# Fitting a helical minibinder to a transglycosylase SLT domain

A surface that mixes hydrocarbon with polar groups poses two chemical problems at once. A binder must cover the nonpolar side chains closely enough to exclude water, yet leave no charge or backbone group buried without a partner. The site considered here, on a transglycosylase SLT domain-containing protein from Enterobacterales, presents such a mixture across several helices and loops.

Target sequence: MGSYYPVNRDDAVRKVREYVSVSALTDIGITQINWRWNGSNYVSDPAELLDVDKNIEVSAKVLCRAIELSPNDIAQAIGNYHTPNPALKNKAKEYGESVLLIWKRLKENEQ

Starting binder, 76 residues in three helices: RIRELLRKYERGEELSEEEFFELAMDPIITYSFRRQARRVLRALAEGGDPEEAAERLRRLERAYRRALRAVRRMLQ

Every structure and outcome below reflects a computational prediction of the interface, not a laboratory measurement. Each trial changes the parent sequence, meaning the best design so far, which stays in place unless a variant improves on it. Residues belong to the binder unless identified as the target's.

## Trial 1

With Arg3Ser/Leu6Asp/Leu23Thr introduced, predicted affinity falls sharply. In the parent sequence, Arg3 hydrogen-bonds to the backbone of target Lys107, Leu6 rests on target Trp103 and Lys104, and Leu23 meets target Ile74. The variant cannot be placed reliably. Putting a carboxylate against an aromatic ring is a plausible cost, although its effect cannot be separated from the other changes.

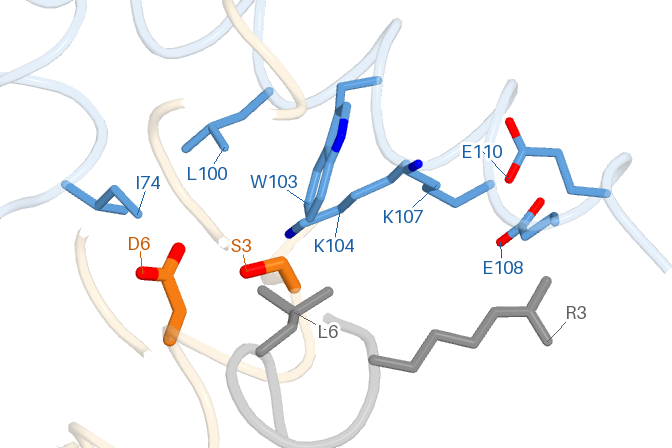
Leu6Asp and Arg3Ser, laid onto the parent's pose near target Trp103, Lys104 and Lys107, with old side chains gray, new ones orange and target residues blue. Dashes in these pictures mark polar contacts in a single prediction; only those that persist from model to model count as bonds in the text.

## Trial 2

Upon the change Pro27Tyr/Ala63Tyr/Tyr64Val, the complex is predicted to form far less readily. Pro27, in helix 2, sits among target Ile78, Leu100 and Trp103. In helix 3, Ala63 lies against target Ile30, which Tyr64 only grazes. No dependable arrangement emerges for the variant, perhaps because the new tyrosines need more room than proline and alanine occupy.

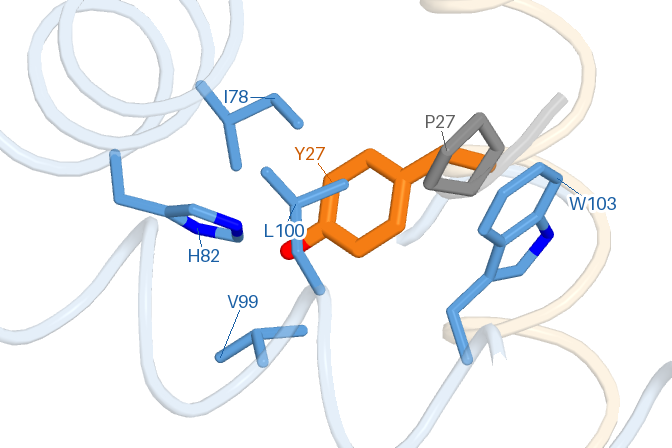
Pro27Tyr beside target Ile78, Leu100 and Trp103.

## Trial 3

The set Glu10Asp/Ile29Val/Met74Leu underperforms the parent sequence in the prediction. Asp10 gives up the salt bridge to target Lys104, Val29 scarcely reaches target Ile56, and Leu74 only brushes target Ile56 and Ala60. Each replacement has less reach than the original, so the loss may reflect several contacts loosening together.

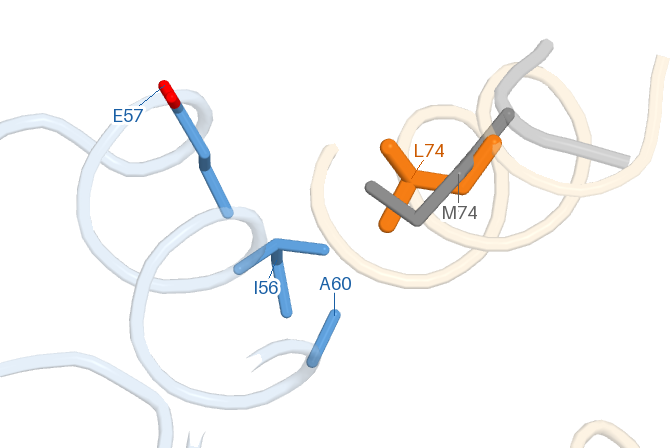
Met74Leu beside target Ile56, Glu57 and Ala60.

## Trial 4

In the Asp26Leu/Thr30Ile/Arg39Thr variant, modelled binding is much weaker than in the parent sequence. Asp26 ordinarily hydrogen-bonds to target Trp103 and pairs with target Lys107. Thr30 lies against the same tryptophan, while Arg39 hydrogen-bonds to target Ser3 and Gln32. The variant's position is uncertain, but a leucine side chain can supply neither of the polar interactions of aspartate, which probably contributes.

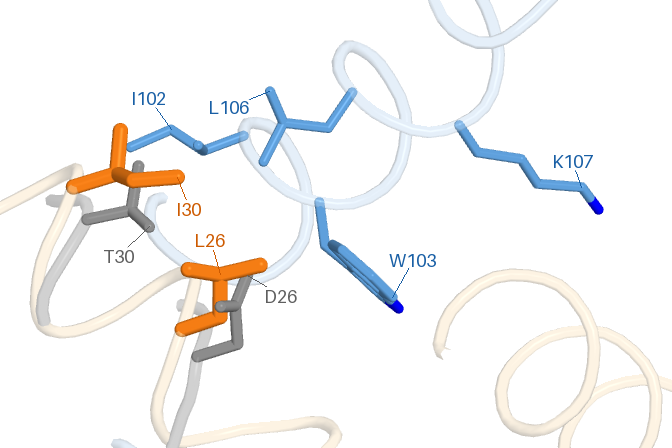
Thr30Ile and Asp26Leu near target Trp103 and Lys107.

## Trial 5

Given Pro27Leu/Arg56Ile, affinity is expected to decrease. Leu27 keeps contact with target Ile78 and Trp103 but loses target Leu100, and Ile56 forfeits the arginine's hydrogen bond to target Tyr4. Neighbouring Asp26 also loses its hydrogen bond and salt bridge, suggesting that a hydrophobic replacement can unsettle the polar contacts beside it.

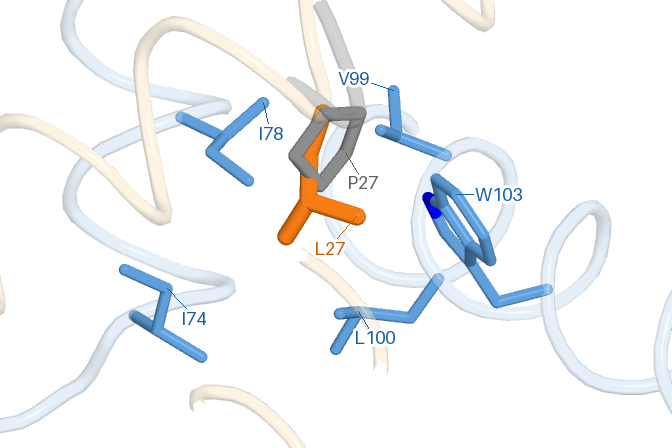
Pro27Leu among target Ile78, Leu100 and Trp103.

## Trial 6

With Leu23Phe/Ile29Phe/Ala67Tyr introduced, computed affinity drops steeply. In the parent sequence, Leu23 touches target Ile74, while Ile29 and Ala67 converge on target Ile56 from different helices, with Ala67 also meeting target Ile30. Two aromatic rings may overfill that shared space, though there is no trustworthy model of the variant complex to confirm it.

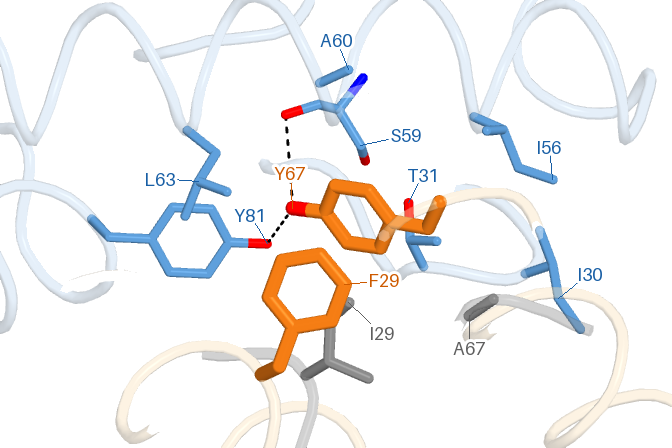
Ala67Tyr and Ile29Phe around target Ile30 and Ile56.

## Trial 7

Upon the change Tyr9Leu/Tyr31Glu/Gln36Arg, the modelled complex forms much less readily. Leu9 and Arg36 still touch the target, but the hydrogen bonds to the backbone of target Ile74 and Ile30 are gone. Where Tyr31 covers target Tyr95, Val99 and Ile102, Glu31 reaches only the valine. Both the missing hydrogen bonds and a charge on a nonpolar patch are likely penalties.

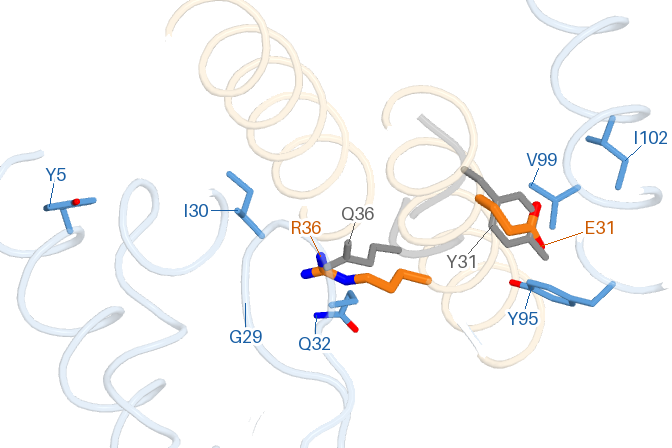
Gln36Arg and Tyr31Glu with target Ile30, Gln32, Tyr95, Val99 and Ile102.

## Trial 8

The set Ile2Leu/Thr30Leu/Leu60Met is predicted to fall far short of the parent sequence. Ile2 and Thr30 both contact target Trp103, and Leu60 contacts target Tyr5. The variant has no well-defined placement, so its contacts cannot explain the result. As in trial 4, a larger hydrophobic residue replaces Thr30, hinting at limited room there.

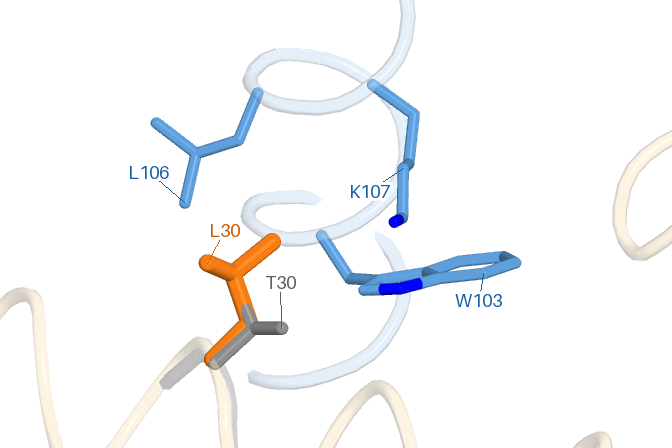
Thr30Leu beside target Trp103, Leu106 and Lys107.

## Trial 9

In the Phe21Glu/Met25Ser/Gln36Trp variant, predicted binding is far weaker. Phe21 normally spreads over target Ala60, Leu63, Cys64 and Ile67, with Met25 alongside on target Ser59 and Leu63. Glutamate and serine are poor covers for this largely nonpolar face, and tryptophan is unlikely to reproduce the hydrogen bond of Gln36. These remain inferences, since the binder finds no reliable position.

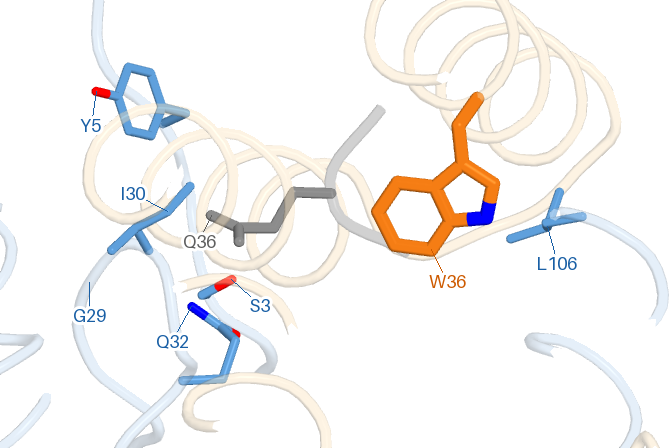
Gln36Trp, laid onto the parent's pose near target Tyr5, Ile30 and Gln32.

## Trial 10

Given Arg59Phe/Val71Ile, affinity is expected to decrease greatly. In helix 3, Arg59 lies along target Tyr5 and Val7 and hydrogen-bonds to the latter's backbone, while Val71 touches target Ile56. Phenylalanine cannot donate that bond, and isoleucine adds bulk at an existing contact. Either could matter, but the variant's geometry is too uncertain to decide.

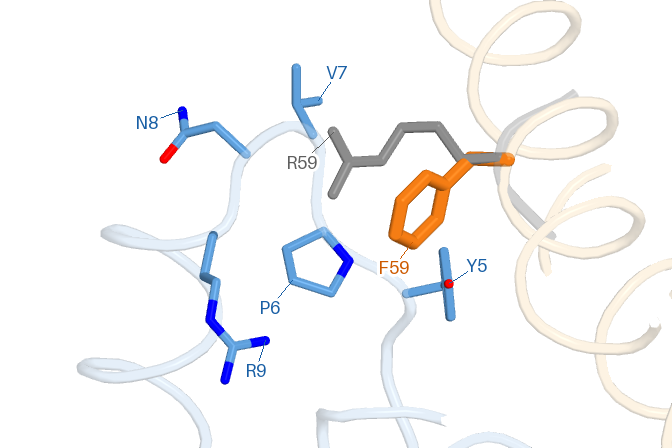
Arg59Phe, laid onto the parent's pose near target Tyr5, Pro6 and Val7.

## Trial 11

With Pro27Ile/Tyr64Arg introduced, predicted affinity rises, and both changes enter the parent sequence. Ile27 retains target Ile78 and Trp103 and exchanges target Leu100 for target Ile74. Arg64, like the tyrosine before it, only grazes target Ile30. Elsewhere, Arg35 gains a salt bridge to target Asp27.

Leucine at position 27 accompanies a loss in trial 5, so shape may matter more than hydrophobicity alone: isoleucine branches nearer the backbone, and here the Asp26 contacts survive. The companion changes differ, however, so the comparison is imperfect.

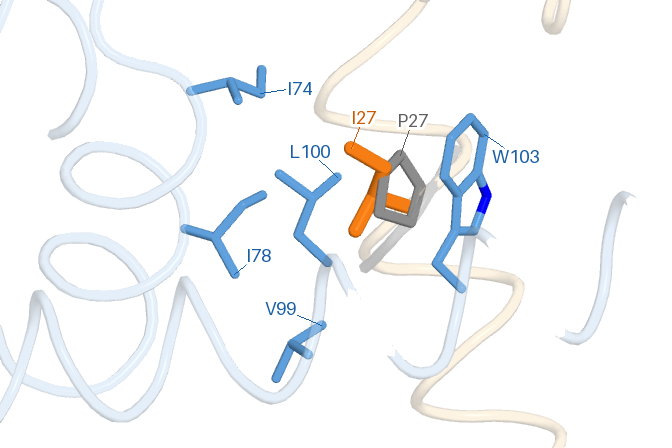
Pro27Ile among target Ile74, Ile78 and Trp103.

## Trial 12

Upon the change Ile28Val/Ile29Val, the complex is predicted to form less readily. Val28 keeps target Ile78 and Tyr81 but no longer reaches target Thr31 or Leu63, and Val29 loses its hold on target Ile56. Each side chain is just one carbon smaller, which suggests that the middle of helix 2 depends on a close fit.

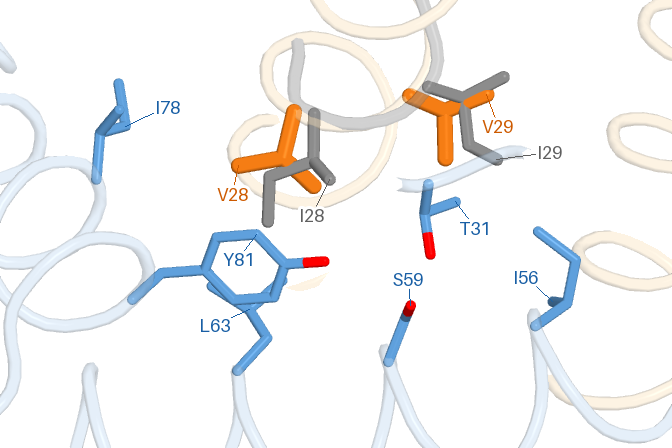
Ile28Val and Ile29Val with target Thr31, Ile56, Leu63, Ile78 and Tyr81.

## Trial 13

The set Phe20Tyr/Leu23Phe/Arg35Met trails the parent sequence in predicted binding. Tyr20 adds hydrogen bonds to the backbone of target Asp73 and Ile74, and Phe23 keeps the leucine's partners, target Ile74 and Trp103. Met35 loses the salt bridge to target Asp27. The new hydrogen bonds may bring little net benefit, because polar groups must shed water to form them.

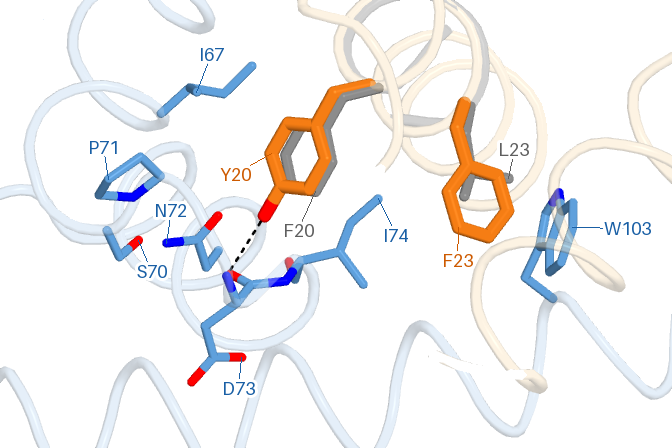
Phe20Tyr and Leu23Phe near target Ile67, Asp73, Ile74 and Trp103.

## Trial 14

In the Glu4Arg/Tyr31Ile/Arg56Glu variant, modelled binding is stronger, and all three changes are carried forward. Ile31 preserves contact with target Val99 and Ile102 and adds target Trp103, consistent with a patch that prefers hydrocarbon to the glutamate of trial 7. Glu56 settles against target Tyr5, whereas Arg56 only brushes target Pro6 in the parent sequence. Position 4 makes no lasting contact with either side chain.

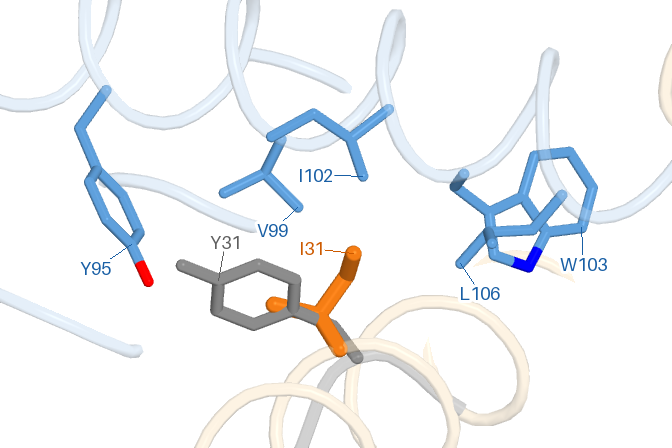
Tyr31Ile beside target Val99, Ile102 and Trp103.

## Trial 15

Given Ser32Lys/Glu52Lys/Arg59Asn, affinity is expected to decrease sharply. Ser32 fits against target Thr31 and Gln32 and hydrogen-bonds to the threonine's backbone. Lysine merely skims these residues, probably because it is too long for the space. Lys52 also abandons target Tyr5, Asn59 loses a bond to the backbone of target Pro6, and unchanged Gln36 loses its backbone bond to target Ile30.

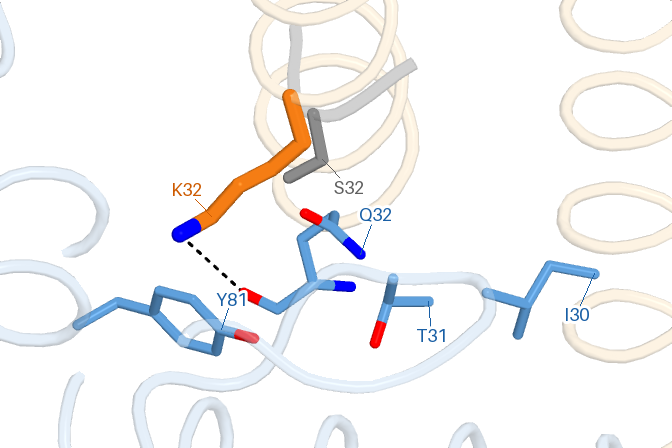
Ser32Lys near target Thr31, Gln32 and Tyr81.

## Trial 16

With Arg3Thr/Glu10Asp/Leu23Trp introduced, computed affinity rises, and the variant becomes the parent sequence. Thr3 rests on target Lys107, which Arg3 by now only grazes. Trp23 spans target Ile74 and Trp103 as leucine does, possibly covering them more fully, although phenylalanine here is part of losing sets in trials 6 and 13. Asp10 again loses the salt bridge to target Lys104, so that pair appears dispensable in this setting.

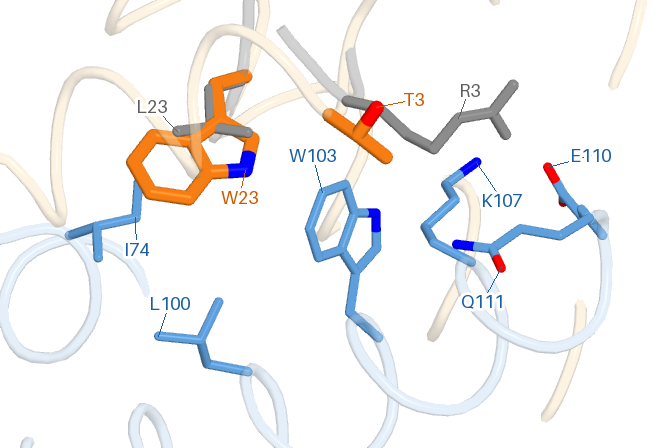
Leu23Trp and Arg3Thr with target Ile74, Trp103 and Lys107.

## Trial 17

Upon the change Ile29His/Arg34Phe/Arg35Glu, the modelled complex forms far less readily. His29 withdraws from target Ile56, and Phe34 keeps target Leu106 but loses target Ile102. Glu35 makes no stable contact and may be repelled by target Asp27, which Arg35 lightly touches. Met25 also leaves target Ile56, suggesting a wider loosening of the central packing.

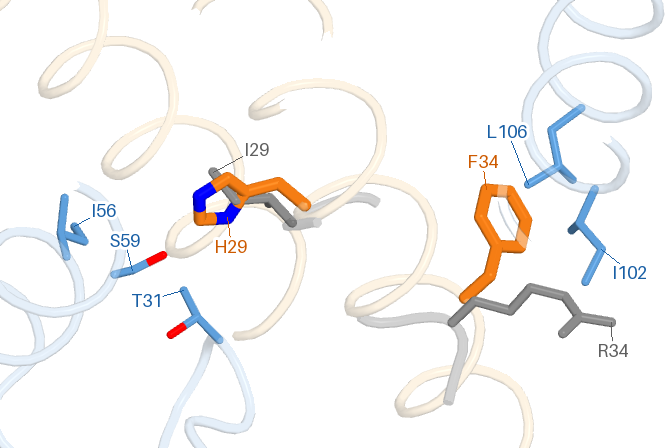
Arg34Phe and Ile29His near target Ile56, Ile102 and Leu106.

## What the target asks of a binder

The best design comes from trial 16 and is predicted to bind far better than the start. It carries Arg3Thr/Glu4Arg/Glu10Asp/Leu23Trp/Pro27Ile/Tyr31Ile/Arg56Glu/Tyr64Arg.

Final sequence: RITRLLRKYDRGEELSEEEFFEWAMDIIITISFRRQARRVLRALAEGGDPEEAAEELRRLERARRRALRAVRRMLQ

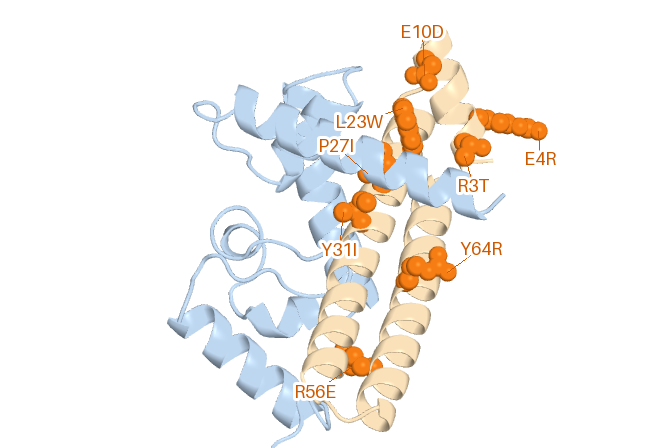
The whole final complex, with the target pale blue, the binder pale orange and side chains that differ from the start as orange spheres.

Because every trial combines changes, preferences at single positions are inferences. The predictions favor a closely fitted hydrophobic face on helix 2: phenylalanines at 20 and 21, tryptophan at 23, methionine at 25, and isoleucines at 27, 28, 29 and 31. Together these cover target Ile56, Leu63, Ile74, Ile78 and Trp103. Helix 1 supports them with nonpolar Ile2 and Leu6, and helix 3 with small Ala63 and Ala67 and the longer Met74.

Around this face, the predictions favor polar side chains of the appropriate reach. Asp26 engages target Trp103 and Lys107, Ser32 and Gln36 bond to the backbone of target Thr31 and Ile30, and Glu52 and Glu56 lie against target Tyr5.

Designs fare worse in the predictions when they put charges on nonpolar contacts at 6, 21 or 31, shorten Ile28, replace Ile29, enlarge the small residues at 30, 32, 63 or 67, or give up the hydrogen bonds of Asp26, Ser32 and Gln36.